Variants of a minibinder against the oxidative damage protection protein of Acidiferrobacter

The target was the oxidative damage protection protein from Acidiferrobacter.

Target sequence: MVQCRVLKRSAPGLERPPYPGELGQRIYDEVSQEAWRQWLDQLSVLMNDHHLNTADPDSQNDIEAMMRAFLFEGRPPVVKAAGGKK

Starting binder sequence: SKDEEFVNLVKEIKKIYDKMPKDSELAKEVGKQVKEVLKLMKKVKIKGVDEDLLNLLLRKLKAIKSGKMSNFEILMDIILALIAILKYLRSLQ

Here is the predicted structure of the unmutated complex.
């Protein structure tokens, strides 16, 4: 059981950190199993709608920022406009 | 060594992906990540693999091999694993 930041209530937690590093540990400590699945569903929608290239470093940083926004800040993830290169 | 185990775990992820259907957008995205991983592994010397990353990969593979995960769950786990792998490999350049 964790105090889930997304659901704003106690809920079953994850069996293990789902992401490496400090971010993964924070998710493990603060995000429920249900909330993690909600994030995965949302990420899949964003990848399909915006054709995110997860092999690209800029997209990877964007995904991590959206993860933090959804899981910890209570905001829907928003893909920054894929910038034209200048 | 931890460095050799990392390489073996990446190979196991690729084997799982190779056996999955490739017609979904998620599977196509995993394919792009796999190509980039293989490209970087040719360019860099794998040294000093973080134990946290190694343990994450071991746990994800164990869960995938359990047979309890849907294809969606497997692909999403692989995507997140490959993001972490790419960040590590790029740190070696």
């Amino acid at each position: 059981m964790v105090q889930c930041r997304v659901l704003k209530r106690s809920a079953p937690g994850l069996e293990r950190p789902p992401y490496p590093g400090e971010l993964g540990q924070r998710i493990y400590d603060e995000v429920s199993q249900e909330a993690w699945r909600q994030w995965l569903d949302q990420l899949s929608v964003l990848m399909n709608d915006h054709h995110l290239n997860t092999a690209d470093p800029d997209s990877q940083n964007d995904i991590e920022a959206m993860m933090r926004a959804f899981l910890f800040e209570g905001r829907p993830p928003v893909v920054k406009a894929a910038g034209g290169k200048k | 060594s931890k460095d050799e185990e990392f390489v073996n775990l990446v190979k196991e992820i690729k084997k799982i992906y190779d056996k999955m259907p490739k017609d979904s957008e998620l599977a196509k995205e995993v394919g792009k990540q796999v190509k980039e991983v293989l490209k970087l592994m040719k360019k860099v010397k794998i040294k000093g693999v973080d134990e946290d990353l190694l343990n994450l990969l071991l746990r994800k593979l164990k869960a995938i091999k359990s047979g309890k995960m849907s294809n969606f769950e497997i692909l999403m786990d692989i995507i997140l694993a490959l993001i972490a792998i790419l960040k590590y490999l790029r740190s070696l350049q």

No binding was measured; every structure and outcome described here was predicted by computation.

The first variant carried L86V in binder helix 4, where Leu86 rested against target Ala55 and Gln60. The edit left the binder's predicted hold on the target about as it was, and the starting design remained the baseline. Val86 kept both contacts and added target Thr54. Binder Gln33 gained hydrogen bonds to the target loop around Thr54 while binder Glu29 lost its own, changes that may have offset each other.

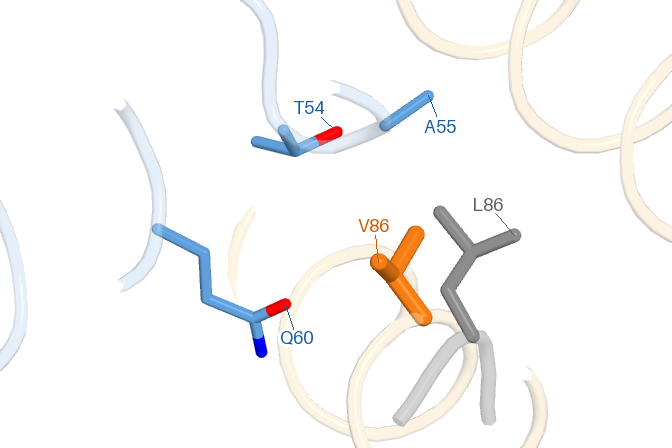
L86V, with the old side chain in gray, the new one in orange, and target Thr54, Ala55 and Gln60 in blue. The close-ups each come from a single predicted structure, whose polar contacts are dashed; only those that persist from model to model count as bonds in the text.

L80F replaced a helix 4 leucine that lay against target Tyr19 and Trp36. The edit was expected to weaken the complex. The variant could not be placed reliably on the target, so its contacts were unknown; the rigid ring may have been too bulky for the site.

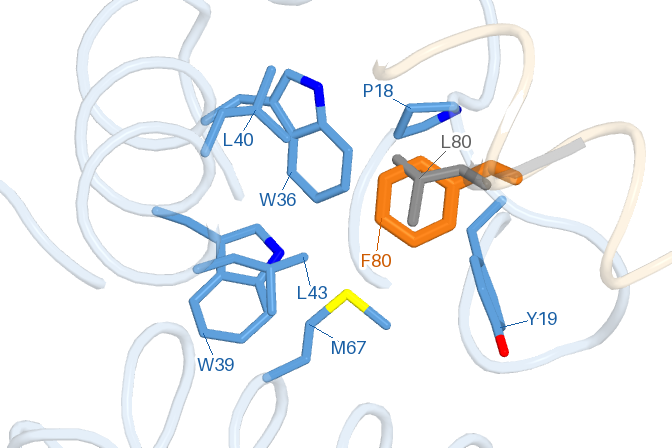
L80F among target residues including Tyr19, Trp36, Leu40 and Leu43.

L80Y put tyrosine in place of the same leucine, beside target Tyr19 and Trp36. Here predicted binding fell sharply. Again the bound arrangement was uncertain, but both results suggested limited room, and burying a hydroxyl may have added a further cost.

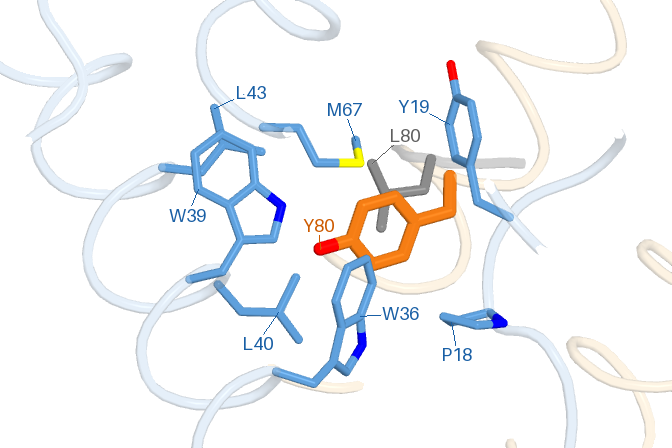
L80Y, overlaid on the baseline pose, with target residues including Tyr19 and Trp36.

E29N changed a helix 2 glutamate that touched target Met47, Asn53 and Thr54 and was hydrogen-bonded to the threonine's backbone and side chain. The modelled hold became much tighter, and this variant became the baseline. Asn29 kept the Met47 contact and the Thr54 bonds and added a hydrogen bond to the backbone of target Leu52. An amide can donate hydrogen bonds as well as accept them, which probably suited this loop better than a carboxylate did. Binder Gln33 also gained a bond to the backbone of target Thr54.

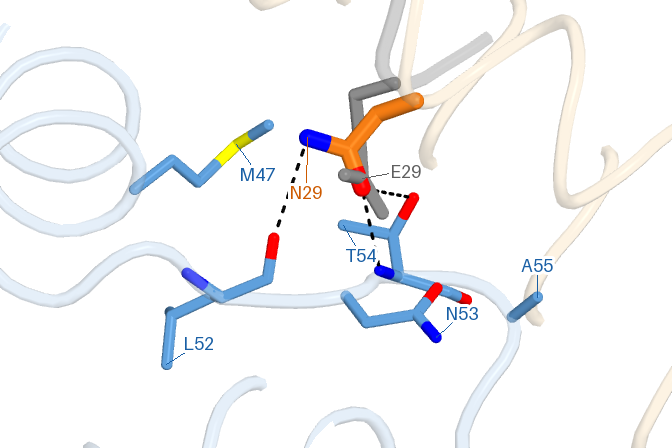
E29N with target Met47, Leu52, Asn53, Thr54 and Ala55.

D52M altered a helix 3 aspartate that, in this baseline, only grazed target Gly21. The stability of the complex was expected to be about unchanged, and the edit was not kept. Met52 found no lasting partner on the target, suggesting that a hydrophobic side chain had little to gain at this edge.

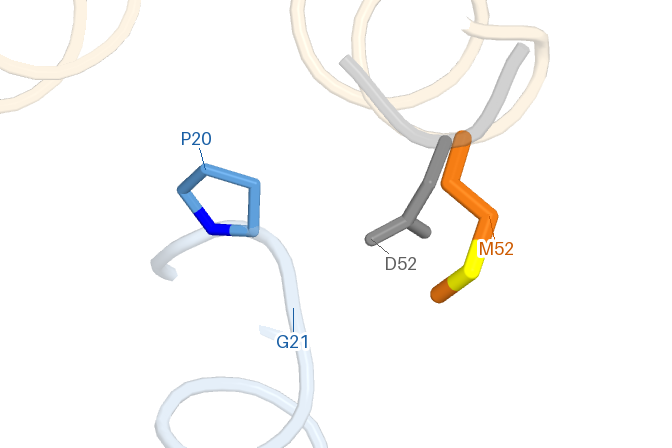
D52M with target Pro20 and Gly21.

K60M removed a helix 3 lysine that was hydrogen-bonded to the backbone of target Pro18. Here the edit raised predicted binding and joined E29N in the baseline. Met60 itself only brushed target Arg16, but binder Asp77 formed a salt bridge with that arginine, and the like-charge encounter between it and binder Arg59 disappeared. Removing a positive charge probably made this part of the binder more hospitable to the target's arginine.

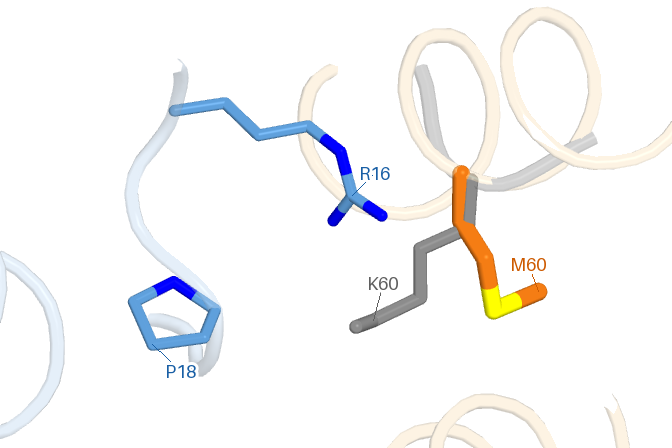
K60M with target Arg16 and Pro18.

I83S placed a small polar residue in helix 4, where Ile83 had packed against target Gln60 and Ile63. The computed hold was far looser than the baseline's. Ser83 made a backbone hydrogen bond to target Gln60, but the packing was gone, and binder Leu86 and Lys87 lost contacts too. The bond apparently could not replace the nonpolar surface buried by isoleucine.

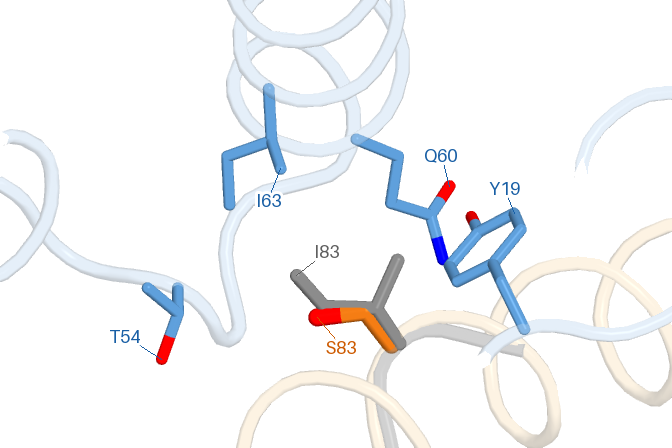
I83S with target Tyr19, Thr54, Gln60 and Ile63.

L56Y enlarged a helix 3 leucine that lay along target Pro18, Tyr19 and Pro20. The edit was expected to strengthen the complex and was carried forward with E29N and K60M. Tyr56 covered the same residues, probably more fully, since aromatic rings stack well on proline. Binder Leu53 also reached target Pro20, and binder Met60 and Ala63 settled against target Arg16, although binder Ile79 lost touch with target Met47.

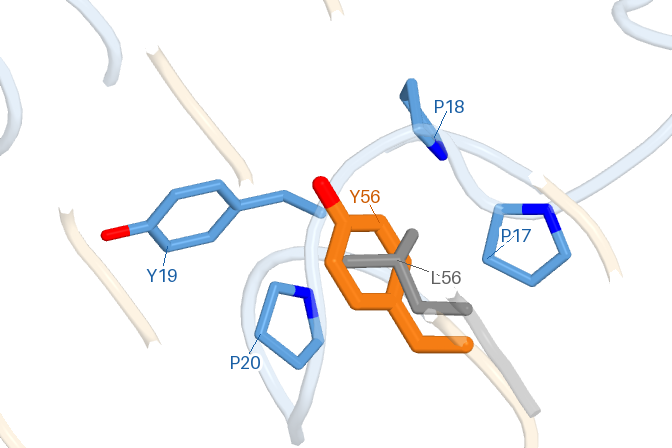
L56Y with target Pro17, Pro18, Tyr19 and Pro20.

L86H returned to binder Leu86, which in this baseline leaned on target Gln60. Here predicted binding dropped steeply. His86 touched target Ala55 instead, and binder Asn29 lost its packing and side-chain hydrogen bond with target Thr54. The polar ring may have disturbed the seating of this target loop against the binder.

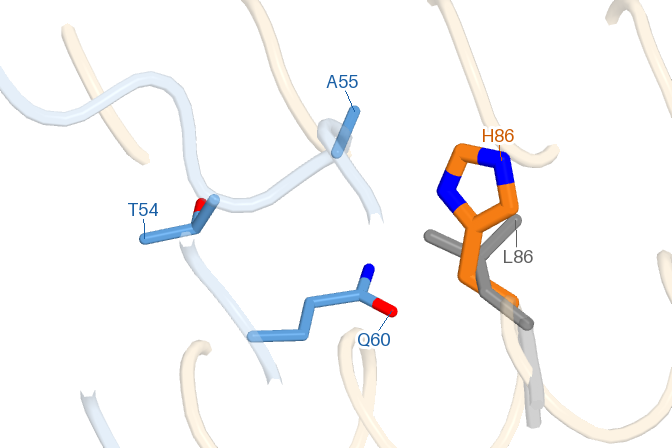
L86H with target Thr54, Ala55 and Gln60.

M69Q changed a binder loop methionine that had only marginal contact with target Arg16. The edit left the predicted hold much as it was and was not retained. Gln69 was just as loosely associated with the arginine, so neither side chain seemed to contribute much.

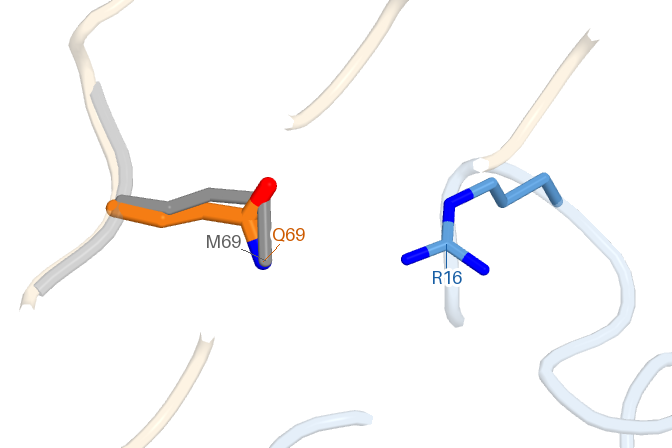
M69Q with target Arg16.

M76Y replaced a helix 4 methionine nestled against target Leu40 and Leu43. A weaker complex was expected. Tyr76 kept those contacts, reached target Ser44 and bonded to its backbone, but binder Phe72 came away from target Arg37 and Leu40, and binder Arg59 from target Arg16. The stiff ring probably made its gains at the expense of other binder residues.

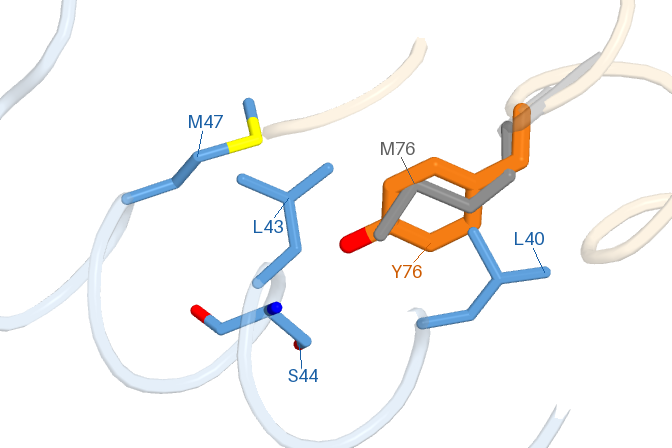
M76Y with target Leu40, Leu43, Ser44 and Met47.

A63Y introduced a large ring in helix 3, where Ala63 sat against target Arg16. Here the edit lowered computed binding. Tyr63 lay on target Glu15 instead, and binder Arg59 also lost contact with target Arg16. The small alanine may have left room that the target's arginine needed.

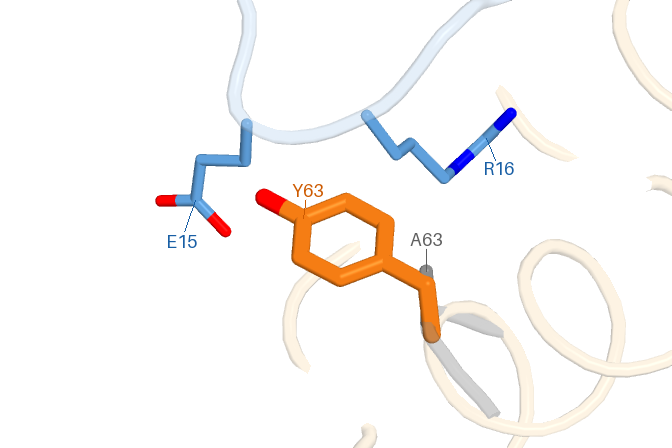
A63Y with target Glu15 and Arg16.

L86V was tried again, now alongside E29N, K60M and L56Y, shortening the leucine that touched target Gln60. The modelled hold became far looser. Val86 contacted target Ala55 and Gln60, but binder Leu26 and Asn29 lost target Met47, and Asn29 lost its bond to the backbone of target Leu52. The starting design had no such bond to lose, which may explain why the same edit had been tolerated there.

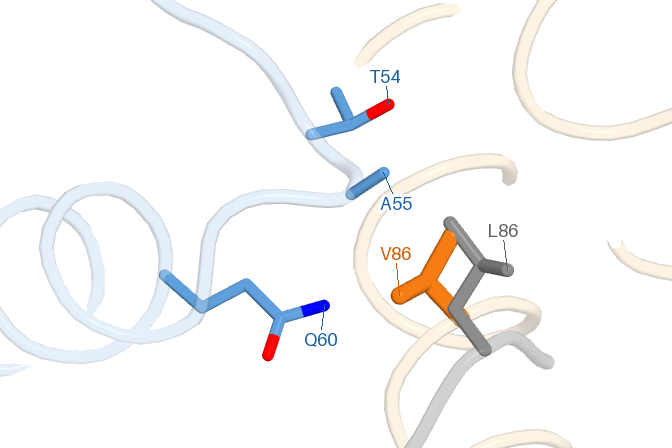
L86V with target Thr54, Ala55 and Gln60.

N71K added a positive charge at a helix 4 asparagine that had no persistent contact with the target. The edit was expected to leave the complex essentially unchanged, and the baseline stood. Lys71 likewise engaged nothing on the target, consistent with a position outside the interface.

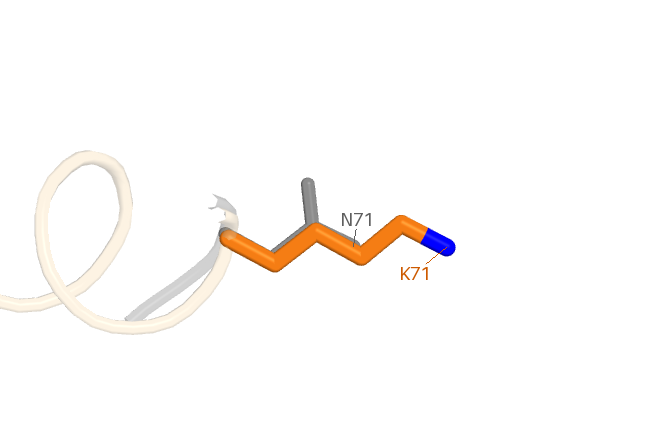
N71K, with no target residue near enough to be drawn.

D52E lengthened binder Asp52, which in this baseline was hydrogen-bonded to the backbone of target Gly21. Here predicted binding held steady, and aspartate was retained. Glu52 preserved the bond and also touched target Pro20. Together with D52M, this suggested that the position had little influence.

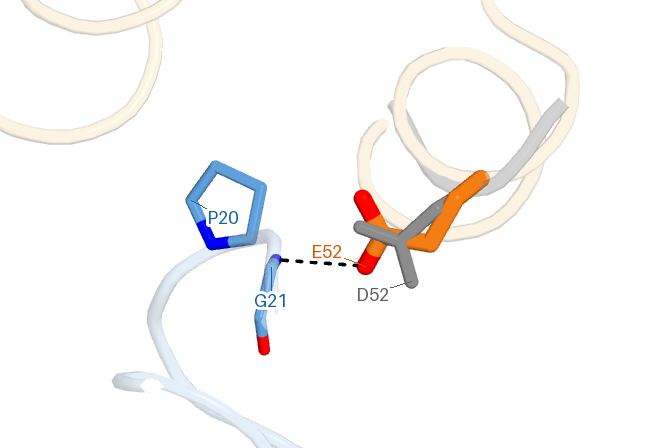
D52E with target Pro20 and Gly21.

F72N removed a helix 4 ring that spanned target Arg37, Leu40 and Ser44. The edit loosened the predicted hold. Asn72 made no stable contact with the target, and the salt bridge between binder Glu73 and target Arg37 was lost. The ring had probably both covered the target helix and steadied the arginine for that pairing.

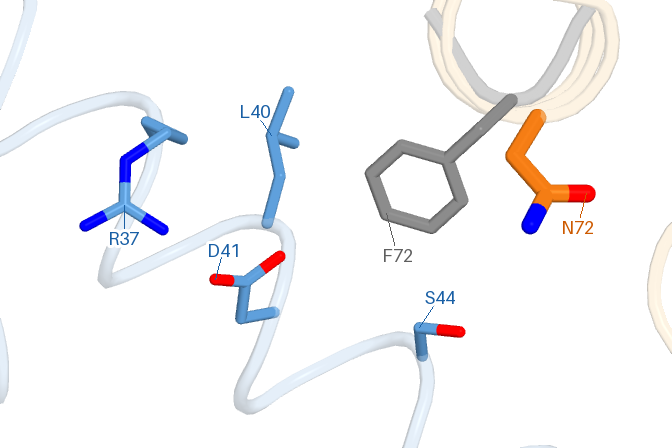
F72N with target Arg37, Leu40, Asp41 and Ser44.

D77L substituted leucine for the helix 4 aspartate that formed a salt bridge with target Arg16. The edit was expected to weaken the complex greatly. Leu77 merely skimmed target Pro18, and binder Met60 lost its contact with target Arg16. The negative charge had apparently anchored the arginine against the binder.

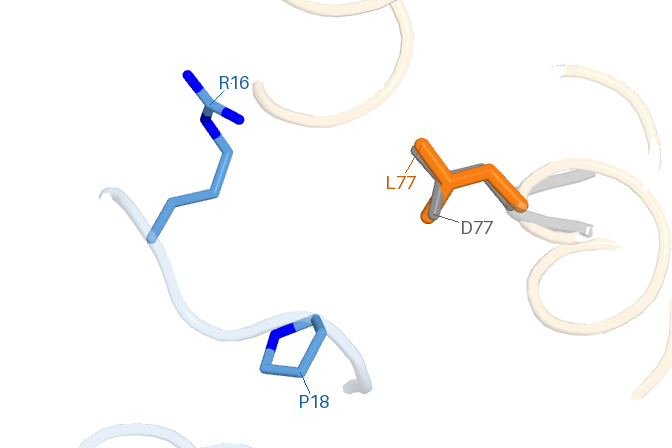
D77L with target Arg16 and Pro18.

D77Y exchanged the same aspartate, the charged partner of target Arg16, for tyrosine. Here computed binding fell by a wide margin. Tyr77 packed against target Pro18 and Trp36 and hydrogen-bonded to the tryptophan, but the salt bridge was gone, and binder Arg59 and Met60 both parted from target Arg16. As with leucine, the missing charge was the likely cause.

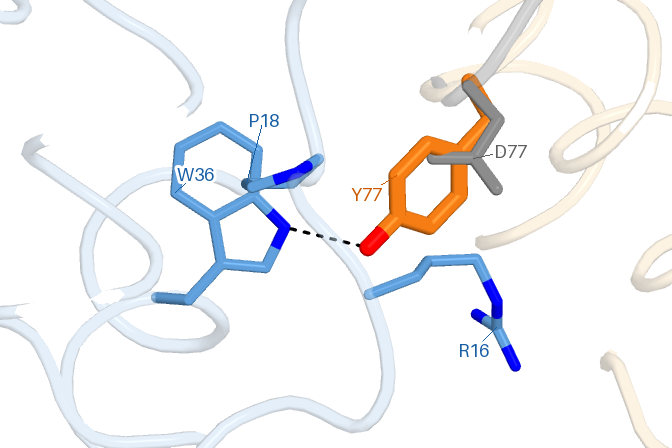
D77Y with target Arg16, Pro18 and Trp36.

F72V put a small nonpolar side chain in place of the binder ring lying across target Arg37, Leu40 and Ser44. The modelled hold was looser than the baseline's. Val72 failed to keep contact with the target, and binder Glu73 again lost its salt bridge to target Arg37. Since valine and asparagine behaved alike, the reach of the ring seemed to matter beyond its nonpolar character.

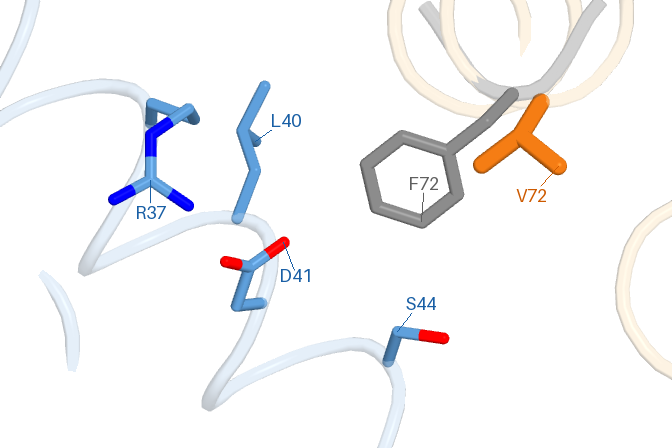
F72V with target Arg37, Leu40, Asp41 and Ser44.

The best design overall combined E29N, K60M and L56Y. It was predicted to bind far better than the starting design, and its interface was modelled with confidence.

Final binder sequence: SKDEEFVNLVKEIKKIYDKMPKDSELAKNVGKQVKEVLKLMKKVKIKGVDEDLLNYLLRMLKAIKSGKMSNFEILMDIILALIAILKYLRSLQ

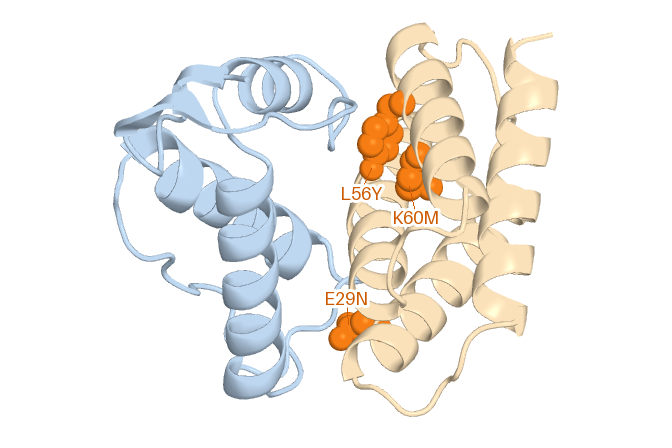
The final complex, with the target in pale blue, the binder in pale orange, and side chains that differ from the start as orange spheres.

The predictions favored a closely fitted nonpolar face on binder helix 4: Phe72 across target Arg37, Leu40 and Ser44; flexible Met76 on target Leu40 and Leu43; Leu80 against target Tyr19 and Trp36; Ile83 on target Gln60 and Ile63; and Leu86 beside target Gln60. They disfavored smaller side chains at binder positions 72 and 83, the aromatic replacements tried at 76 and 80, and, in the improved design, histidine or valine at 86.

Around that face, the predictions favored an amide at binder position 29 to bond with the backbone of target Leu52 and Thr54, and an aromatic ring at binder position 56 over target Pro18 to Pro20. Target Arg16 was best accommodated when the binder offered a carboxylate at 77, an uncharged methionine rather than lysine at 60, and a small residue at 63. Binder positions 52, 69 and 71 were indifferent to the edits tried. Above all, the predictions argued against giving up the charge at 77, the packing at 83 or the hydrogen bonds at 29, even in exchange for new contacts nearby.